# Fitting a nanobody to ribosomal silencing factor RsfS

The surface our nanobody covers on RsfS, a protein from Thermotogota, lies where a sheet meets helices and loops. Aromatic and leucine side chains fill its middle, and acidic ones line its rim.

Target: MDGNIREIVKILYDKEAADIVLLDVSEVSNLTSYFVIATANSDPHMEALRDGILDFLEKHNVPVIYYDKGKGYDWMVIDCGYFIVHIFSNRGREFYALEDLWLNAKRYDVEEIISL

Starting nanobody: QVQLQESGGGLVQAGGSLRLSCAASGSLFGILAEGWYRQAPGKEREFVAGINKRDKTIYADSVKGRFTISRDNAKNTVYLQMNSLKPEDTAVYYCAVLRFSRGMVGRGGIGDFNYWGQGTQVTVSS

Folding the sequences together gives this model.
Amino acid sequence: MDGNIREIVKILYDKEAADIVLLDVSEVSNLTSYFVIATANSDPHMEALRDGILDFLEKHNVPVIYYDKGKGYDWMVIDCGYFIVHIFSNRGREFYALEDLWLNAKRYDVEEIISL
Amino acid sequence: QVQLQESGGGLVQAGGSLRLSCAASGSLFGILAEGWYRQAPGKEREFVAGINKRDKTIYADSVKGRFTISRDNAKNTVYLQMNSLKPEDTAVYYCAVLRFSRGMVGRGGIGDFNYWGQGTQVTVSS
Repeated sequence: MDGNIREIVKILYDKEAADIVLLDVSEVSNLTSYFVIATANSDPHMEALRDGILDFLEKHNVPVIYYDKGKGYDWMVIDCGYFIVHIFSNRGREFYALEDLWLNAKRYDVEEIISL
Repeated sequence: QVQLQESGGGLVQAGGSLRLSCAASGSLFGILAEGWYRQAPGKEREFVAGINKRDKTIYADSVKGRFTISRDNAKNTVYLQMNSLKPEDTAVYYCAVLRFSRGMVGRGGIGDFNYWGQGTQVTVSS
């Protein structure tokens, strides 16, 4: 796990995102290597999480392939190639249950990520 | 590619029942949710019912209590049981799925799916 993903998890944690999950999908998917998944509690909160992550990515010259602009999402995506950030609303997290596609993936606890 | 094939449409009298089926084939990995939409003549396509991988269901208010969505994972088939049909249920019914894949963009709503079948006509006569 590289430092960019660790810092993004820290940004989500410091901005009070809920249910932060890091999945290592590198051995079970050919789409990407990591999913960072979090839940926002409101539209402004989701936008703040996205914008905080984008600011970090720009300052550290991390390429962004695609990100969802605007507002009103139940599932927002920031695609950085070797990792993808998924920000859900509460109802989007519950309905889409993205992590259920990857039940065999390595899962990291947010407290482990932040303290190391 | 995921392929969706609807069946079970037809003509039925008001108060009657129909069961629609949607068989999925092809690239099935990454399906997060399945559902049904409908489009009546001169109207926009509207969400009818959805089911996720945890069997949580959602329904449009207009069909709650009358329609039931279900899934048979062994057959890769989704069903829509339609009871107490009304003339206003007349529409082309589309099976749809949300499939996660590389390059997928965000979703603006819970019933915002990205793959569609060809549709099956349901006609409810008075």

Residues are numbered sequentially along each chain, not by an antibody scheme. Every structure and effect on binding here comes from computation rather than experiment.

## Round 1

In the binder, Ala33 touches target Phe95, Met104 meets target Trp75, and Arg107 lies against target Trp75 and Tyr96. If we change alanine 33 to valine, methionine 104 to isoleucine and arginine 107 to lysine, do we lose affinity?

No, predicted affinity rises, and we keep all three. Those contacts persist, and Val33 also reaches target Tyr96. Fuller packing may help, though no change is tested alone.

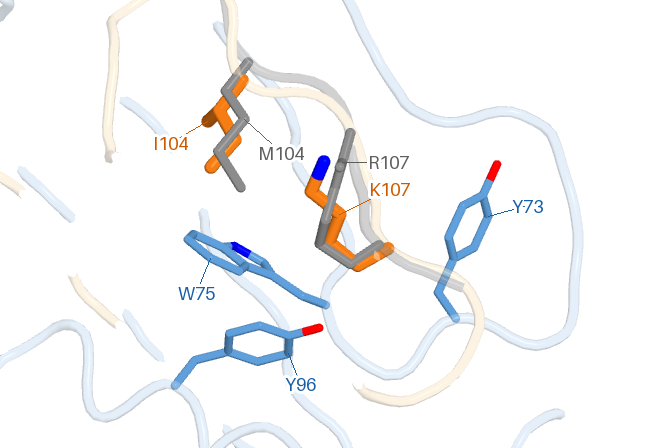
Arginine 107 to lysine and methionine 104 to isoleucine near target Trp75 and Tyr96, with old side chains gray, new ones orange and target residues blue. Throughout, dashed lines are the polar contacts of just the one model drawn; the description keeps to bonds found in a majority of the models.

## Round 2

Binder Leu32 rests on target Trp75, Leu98 and Leu101, and the binder's own Leu98 on target Trp75 and Tyr96. Is a variant taking leucine 32 to serine and leucine 98 to alanine predicted to bind more strongly?

No, it appears far weaker than the best design so far. It cannot be placed reliably, probably because the smaller side chains leave a greasy patch uncovered.

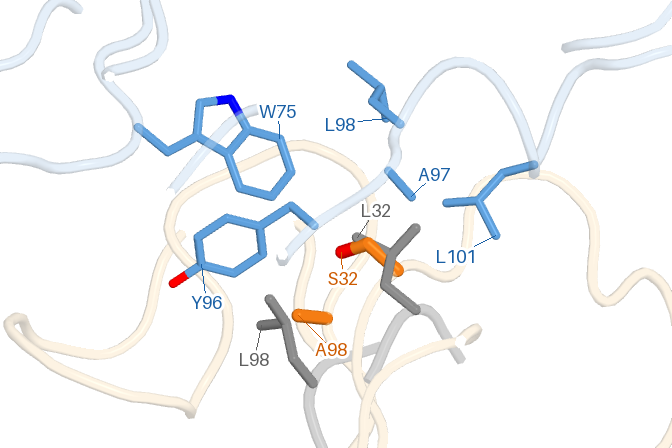
Leucine 32 to serine and leucine 98 to alanine, with target Trp75, Tyr96 and Leu101.

## Round 3

Binder Ile58 touches target Phe95, while Phe100 sits among target Leu31, Phe35, Trp75, His86, Leu98, Leu101 and Trp102. How does complex formation respond to changing isoleucine 58 to proline and phenylalanine 100 to serine?

It is predicted to be strongly disfavored, and no dependable arrangement emerges. Serine presumably leaves the pocket empty, and proline may distort the backbone.

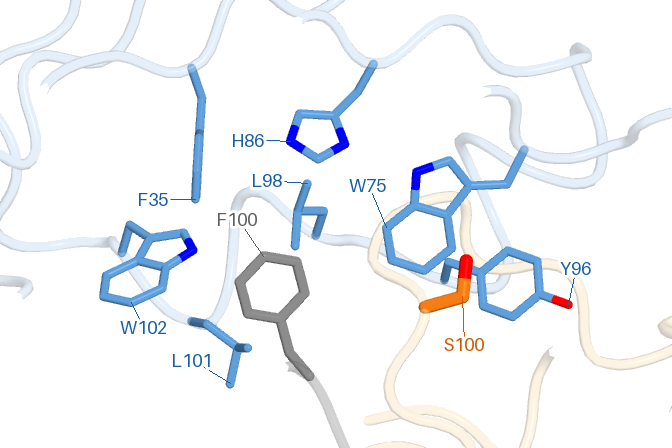
Phenylalanine 100 to serine, laid onto the earlier pose, among target Phe35, Trp75 and His86.

## Round 4

Binder Phe100 still fills that pocket, and Gly30 only grazes target Leu101. If we change glycine 30 to leucine and phenylalanine 100 to tyrosine, do we lose affinity?

No, we are predicted to gain it, and both changes carry forward. Leu30 covers target Leu101 and Trp102, while Tyr100 keeps most pocket contacts and hydrogen-bonds to target His86. Either could explain the gain.

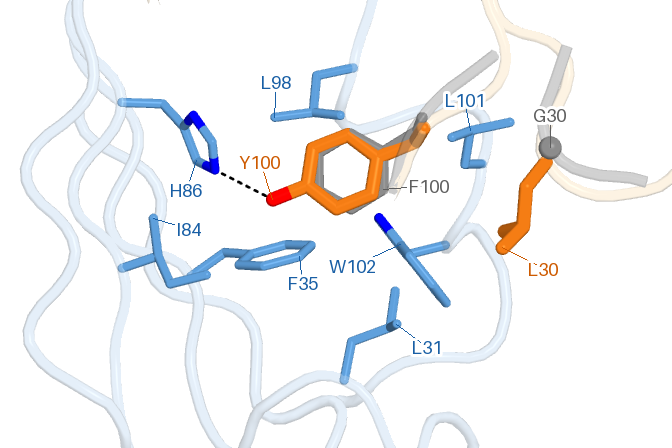
Phenylalanine 100 to tyrosine and glycine 30 to leucine, with target His86, Leu101 and Trp102.

## Round 5

Binder Gly108 skims target Gly72, Tyr73 and Asp74, and Ile110 leans on target Phe95. Should changing glycine 108 to asparagine and isoleucine 110 to asparagine strengthen binding?

No, modelled binding is weaker. Asn108 finds no lasting partner and Asn110 only brushes target Tyr96. Binder Gly109 loses its backbone hydrogen bond to that tyrosine, and Lys107 its packing against target Trp75, suggesting an unsettled loop.

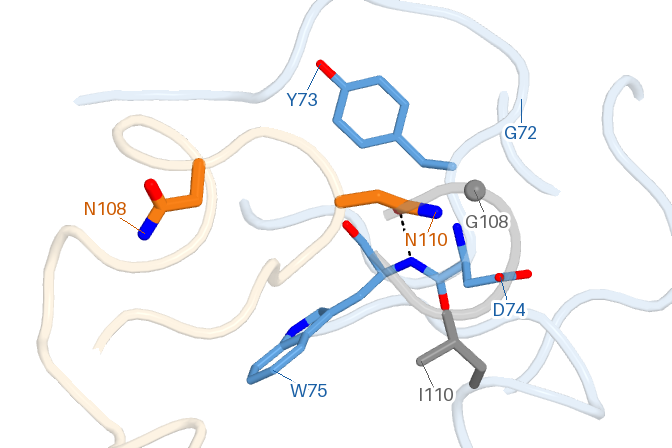
Isoleucine 110 to asparagine and glycine 108 to asparagine near target Tyr73 and Asp74, with the old binder laid onto the new pose.

## Round 6

Binder Leu30 covers target Leu101 and Trp102, while Ile104 and Lys107 both meet target Trp75. What happens to complex formation if we return leucine 30 to glycine, isoleucine 104 to methionine and lysine 107 to arginine?

It is predicted to be disfavored. Positions 104 and 107 keep their contacts, but Gly30 hardly reaches target Leu101. Losing leucine seems the likeliest cause, even though binder Phe29 now touches target Trp102.

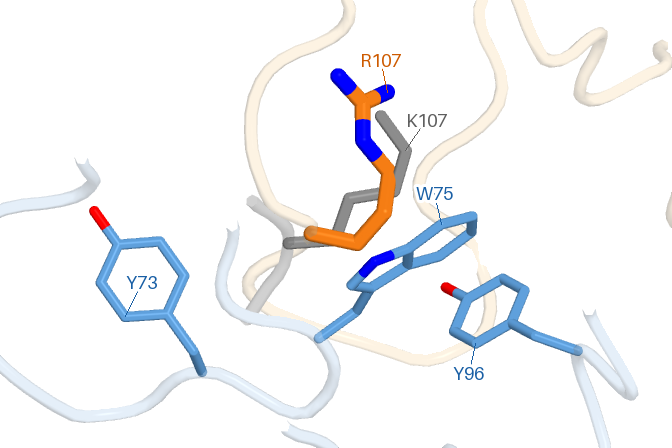
Lysine 107 to arginine, beside target Tyr73, Trp75 and Tyr96.

## Round 7

Binder Asn52 hydrogen-bonds to the backbone of target Glu94 and Phe95, and Tyr100 occupies the target's pocket. If we change asparagine 52 to leucine and tyrosine 100 to glycine, do we lose affinity?

Yes, predicted affinity falls sharply, leaving no trustworthy pose. Leucine's side chain cannot hydrogen-bond and glycine cannot fill a pocket, so both may contribute.

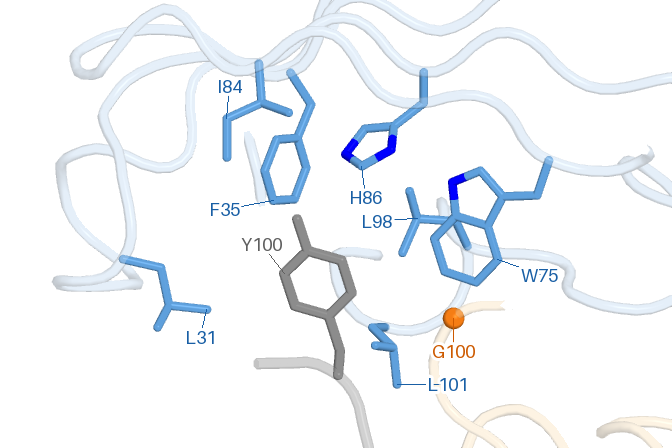
Tyrosine 100 to glycine, laid onto the earlier pose, among target Phe35, Trp75 and His86.

## Round 8

Binder Val105 touches target Tyr66, Gly109 makes backbone hydrogen bonds to target Asp74 and Tyr96, and Ile110 meets target Phe95. Does changing valine 105 to arginine, glycine 109 to isoleucine and isoleucine 110 to phenylalanine strengthen predicted binding?

Yes, it appears stronger, and all three stay. Arg105 still meets target Tyr66. Ile109 keeps the bond to target Asp74 and lies against target Arg91 and Phe95, while binder Gly108 takes over the bond to Tyr96. Phe110 has no consistent contact, so packing by Ile109 is a plausible explanation.

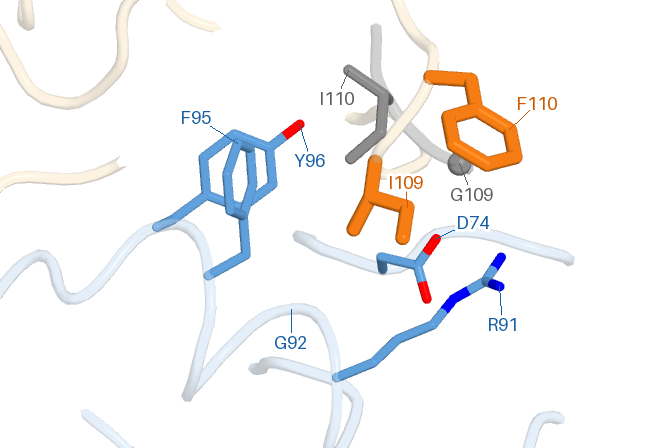
Glycine 109 to isoleucine and isoleucine 110 to phenylalanine, with target Asp74, Arg91 and Phe95.

## Round 9

Binder Lys56 forms a salt bridge with target Glu94, while binder Phe113 has no regular target partner. If we change lysine 56 to valine and phenylalanine 113 to tyrosine, do we lose affinity?

No, computed affinity improves, and we adopt both. Val56 rests against target Glu94 and Tyr113 just grazes target Phe95. The salt bridge seems dispensable, but these contacts do not explain the gain.

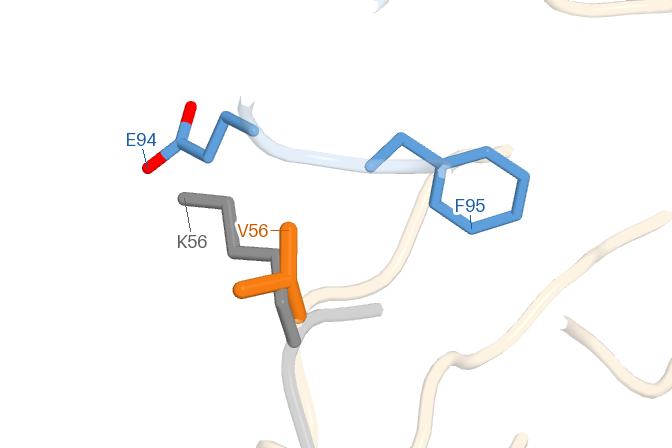
Lysine 56 to valine, beside target Glu94 and Phe95.

## Round 10

Binder Leu98 presses on target Tyr96, and Tyr113 brushes target Phe95. What do you expect for complex formation on changing leucine 98 to aspartate and tyrosine 113 to histidine?

It is predicted to be heavily disfavored. Asp98 still meets target Tyr96, His113 makes no stable contact, and binder Tyr100 loses target Leu101. Despite new contacts elsewhere, putting a charge in hydrophobic surroundings is probably costly.

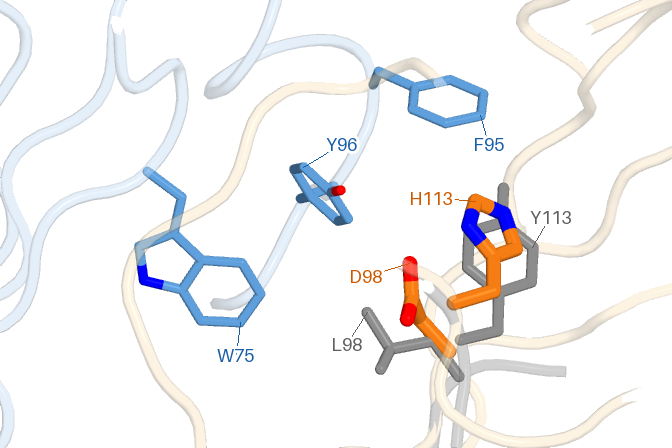
Leucine 98 to aspartate and tyrosine 113 to histidine, with target Trp75, Phe95 and Tyr96.

## Round 11

Binder Leu98 and Lys107 both touch target Tyr96, and the lysine's backbone pairs with that of target Asp74 and Trp75. Would changing leucine 98 to tryptophan and lysine 107 to threonine give stronger binding?

No, predicted binding is much weaker. Thr107 preserves the lysine's contacts and Trp98 adds target Trp75, but binder Tyr100 no longer packs against target His86. The bulky tryptophan may disturb the neighboring fit.

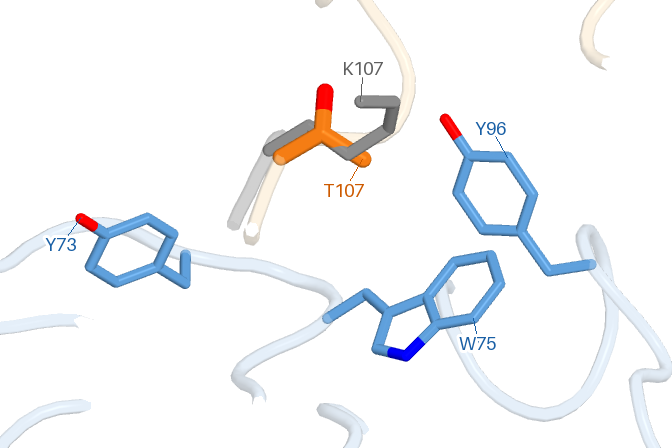
Lysine 107 to threonine, beside target Tyr73, Trp75 and Tyr96.

## Round 12

Binder Arg102 forms a salt bridge with target Asp79 and hydrogen-bonds to the backbone of target Leu31 and Gly81. Binder Arg105 touches target Tyr66, and Gly108 bonds to target Tyr96. How does complex formation fare if we change arginine 102 to leucine, arginine 105 to leucine and glycine 108 to tyrosine?

It is predicted to be disfavored. Leu102 merely touches target Leu31, and Leu105 disengages. Tyr108 adds contacts with target Lys71, Gly72 and Tyr73, apparently too little to replace the arginines' interactions.

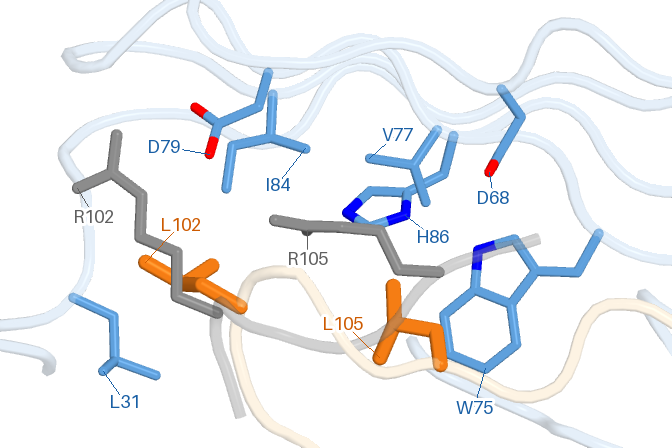
Arginine 102 to leucine and arginine 105 to leucine, with target Leu31, Asp68 and Asp79.

## Round 13

Binder Ile58 meets target Phe95, while binder Leu98 and Gly108 engage target Tyr96. If we change isoleucine 58 to valine, leucine 98 to histidine and glycine 108 to serine, do we lose affinity?

Yes, predicted affinity drops steeply. All three keep their partners, but binder Tyr100, Ile104 and Gly106 lose contacts with target His86, Trp75 and Asp68 respectively, while binder Arg105 gains some. The loop may have shifted to a poorer fit.

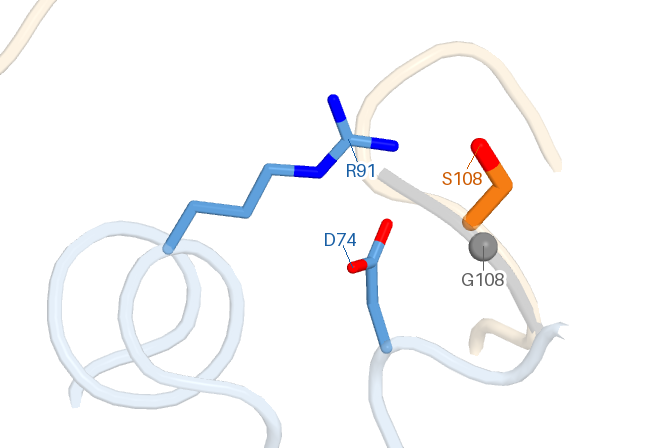
Glycine 108 to serine, near target Asp74 and Arg91.

## Round 14

Binder Ile51 scarcely reaches target Phe95, on which binder Ile58 rests. Is a variant taking isoleucine 51 to tyrosine and isoleucine 58 to tryptophan predicted to bind more strongly?

No, it appears far weaker. Trp58 stays on target Phe95, and Tyr51 holds no target contact. The contacts leave the loss unexplained, though the larger rings might crowd the nanobody itself.

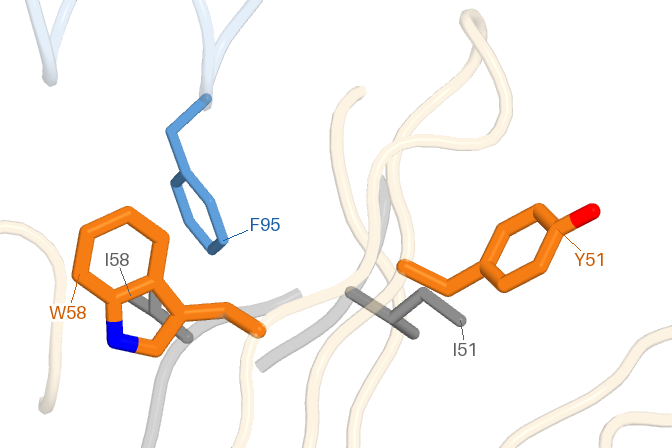
Isoleucine 58 to tryptophan and isoleucine 51 to tyrosine, with target Phe95.

## Round 15

Binder Ile31 skims target Leu101, and Ile109 lies against target Arg91 and Phe95. What does changing isoleucine 31 to valine and isoleucine 109 to valine do to complex formation?

It is predicted to be about unchanged, so the best design so far stands. Both valines retain the earlier contacts, and Val109 adds packing against target Asp74, suggesting that a smaller branched side chain suffices.

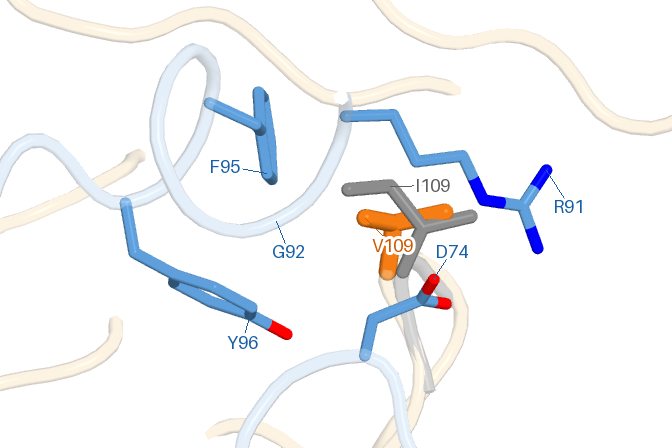
Isoleucine 109 to valine, with target Asp74, Arg91 and Phe95.

## What this target wants

The best design overall comes from round 9 and includes the changes of rounds 1, 4 and 8. Its modelled interface is confident, and it is predicted to bind far better than the start.

Final nanobody: QVQLQESGGGLVQAGGSLRLSCAASGSLFLILVEGWYRQAPGKEREFVAGINKRDVTIYADSVKGRFTISRDNAKNTVYLQMNSLKPEDTAVYYCAVLRYSRGIRGKGIFGDYNYWGQGTQVTVSS

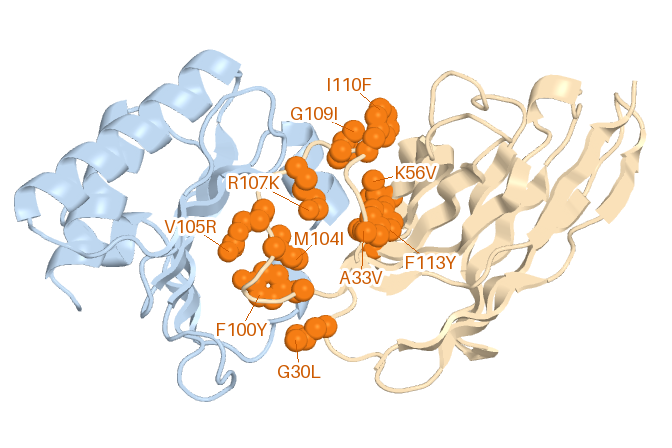
The whole final complex, with the target pale blue, the binder pale orange and side chains that differ from the start as orange spheres.

Because changes came in groups, lessons about single positions remain inferences. The predictions favor an aromatic ring at binder position 100, in the pocket around target Phe35, Trp75 and His86. Around it they favor aliphatic binder side chains: leucines at 30 and 32 by target Leu101, leucine at 98 on target Tyr96, and Val33, Ile58 and isoleucine or valine at 109 against target Phe95.

They also favor keeping the binder's polar anchors: Asn52 on the target backbone, Arg102 at target Asp79, and the backbone hydrogen bonds from positions 106 to 109. The salt bridge to target Glu94 appears optional.

They argue against emptying the pocket or replacing binder Ile58, Leu98 or Gly108, since every variant that did so fared worse, even when it added contacts.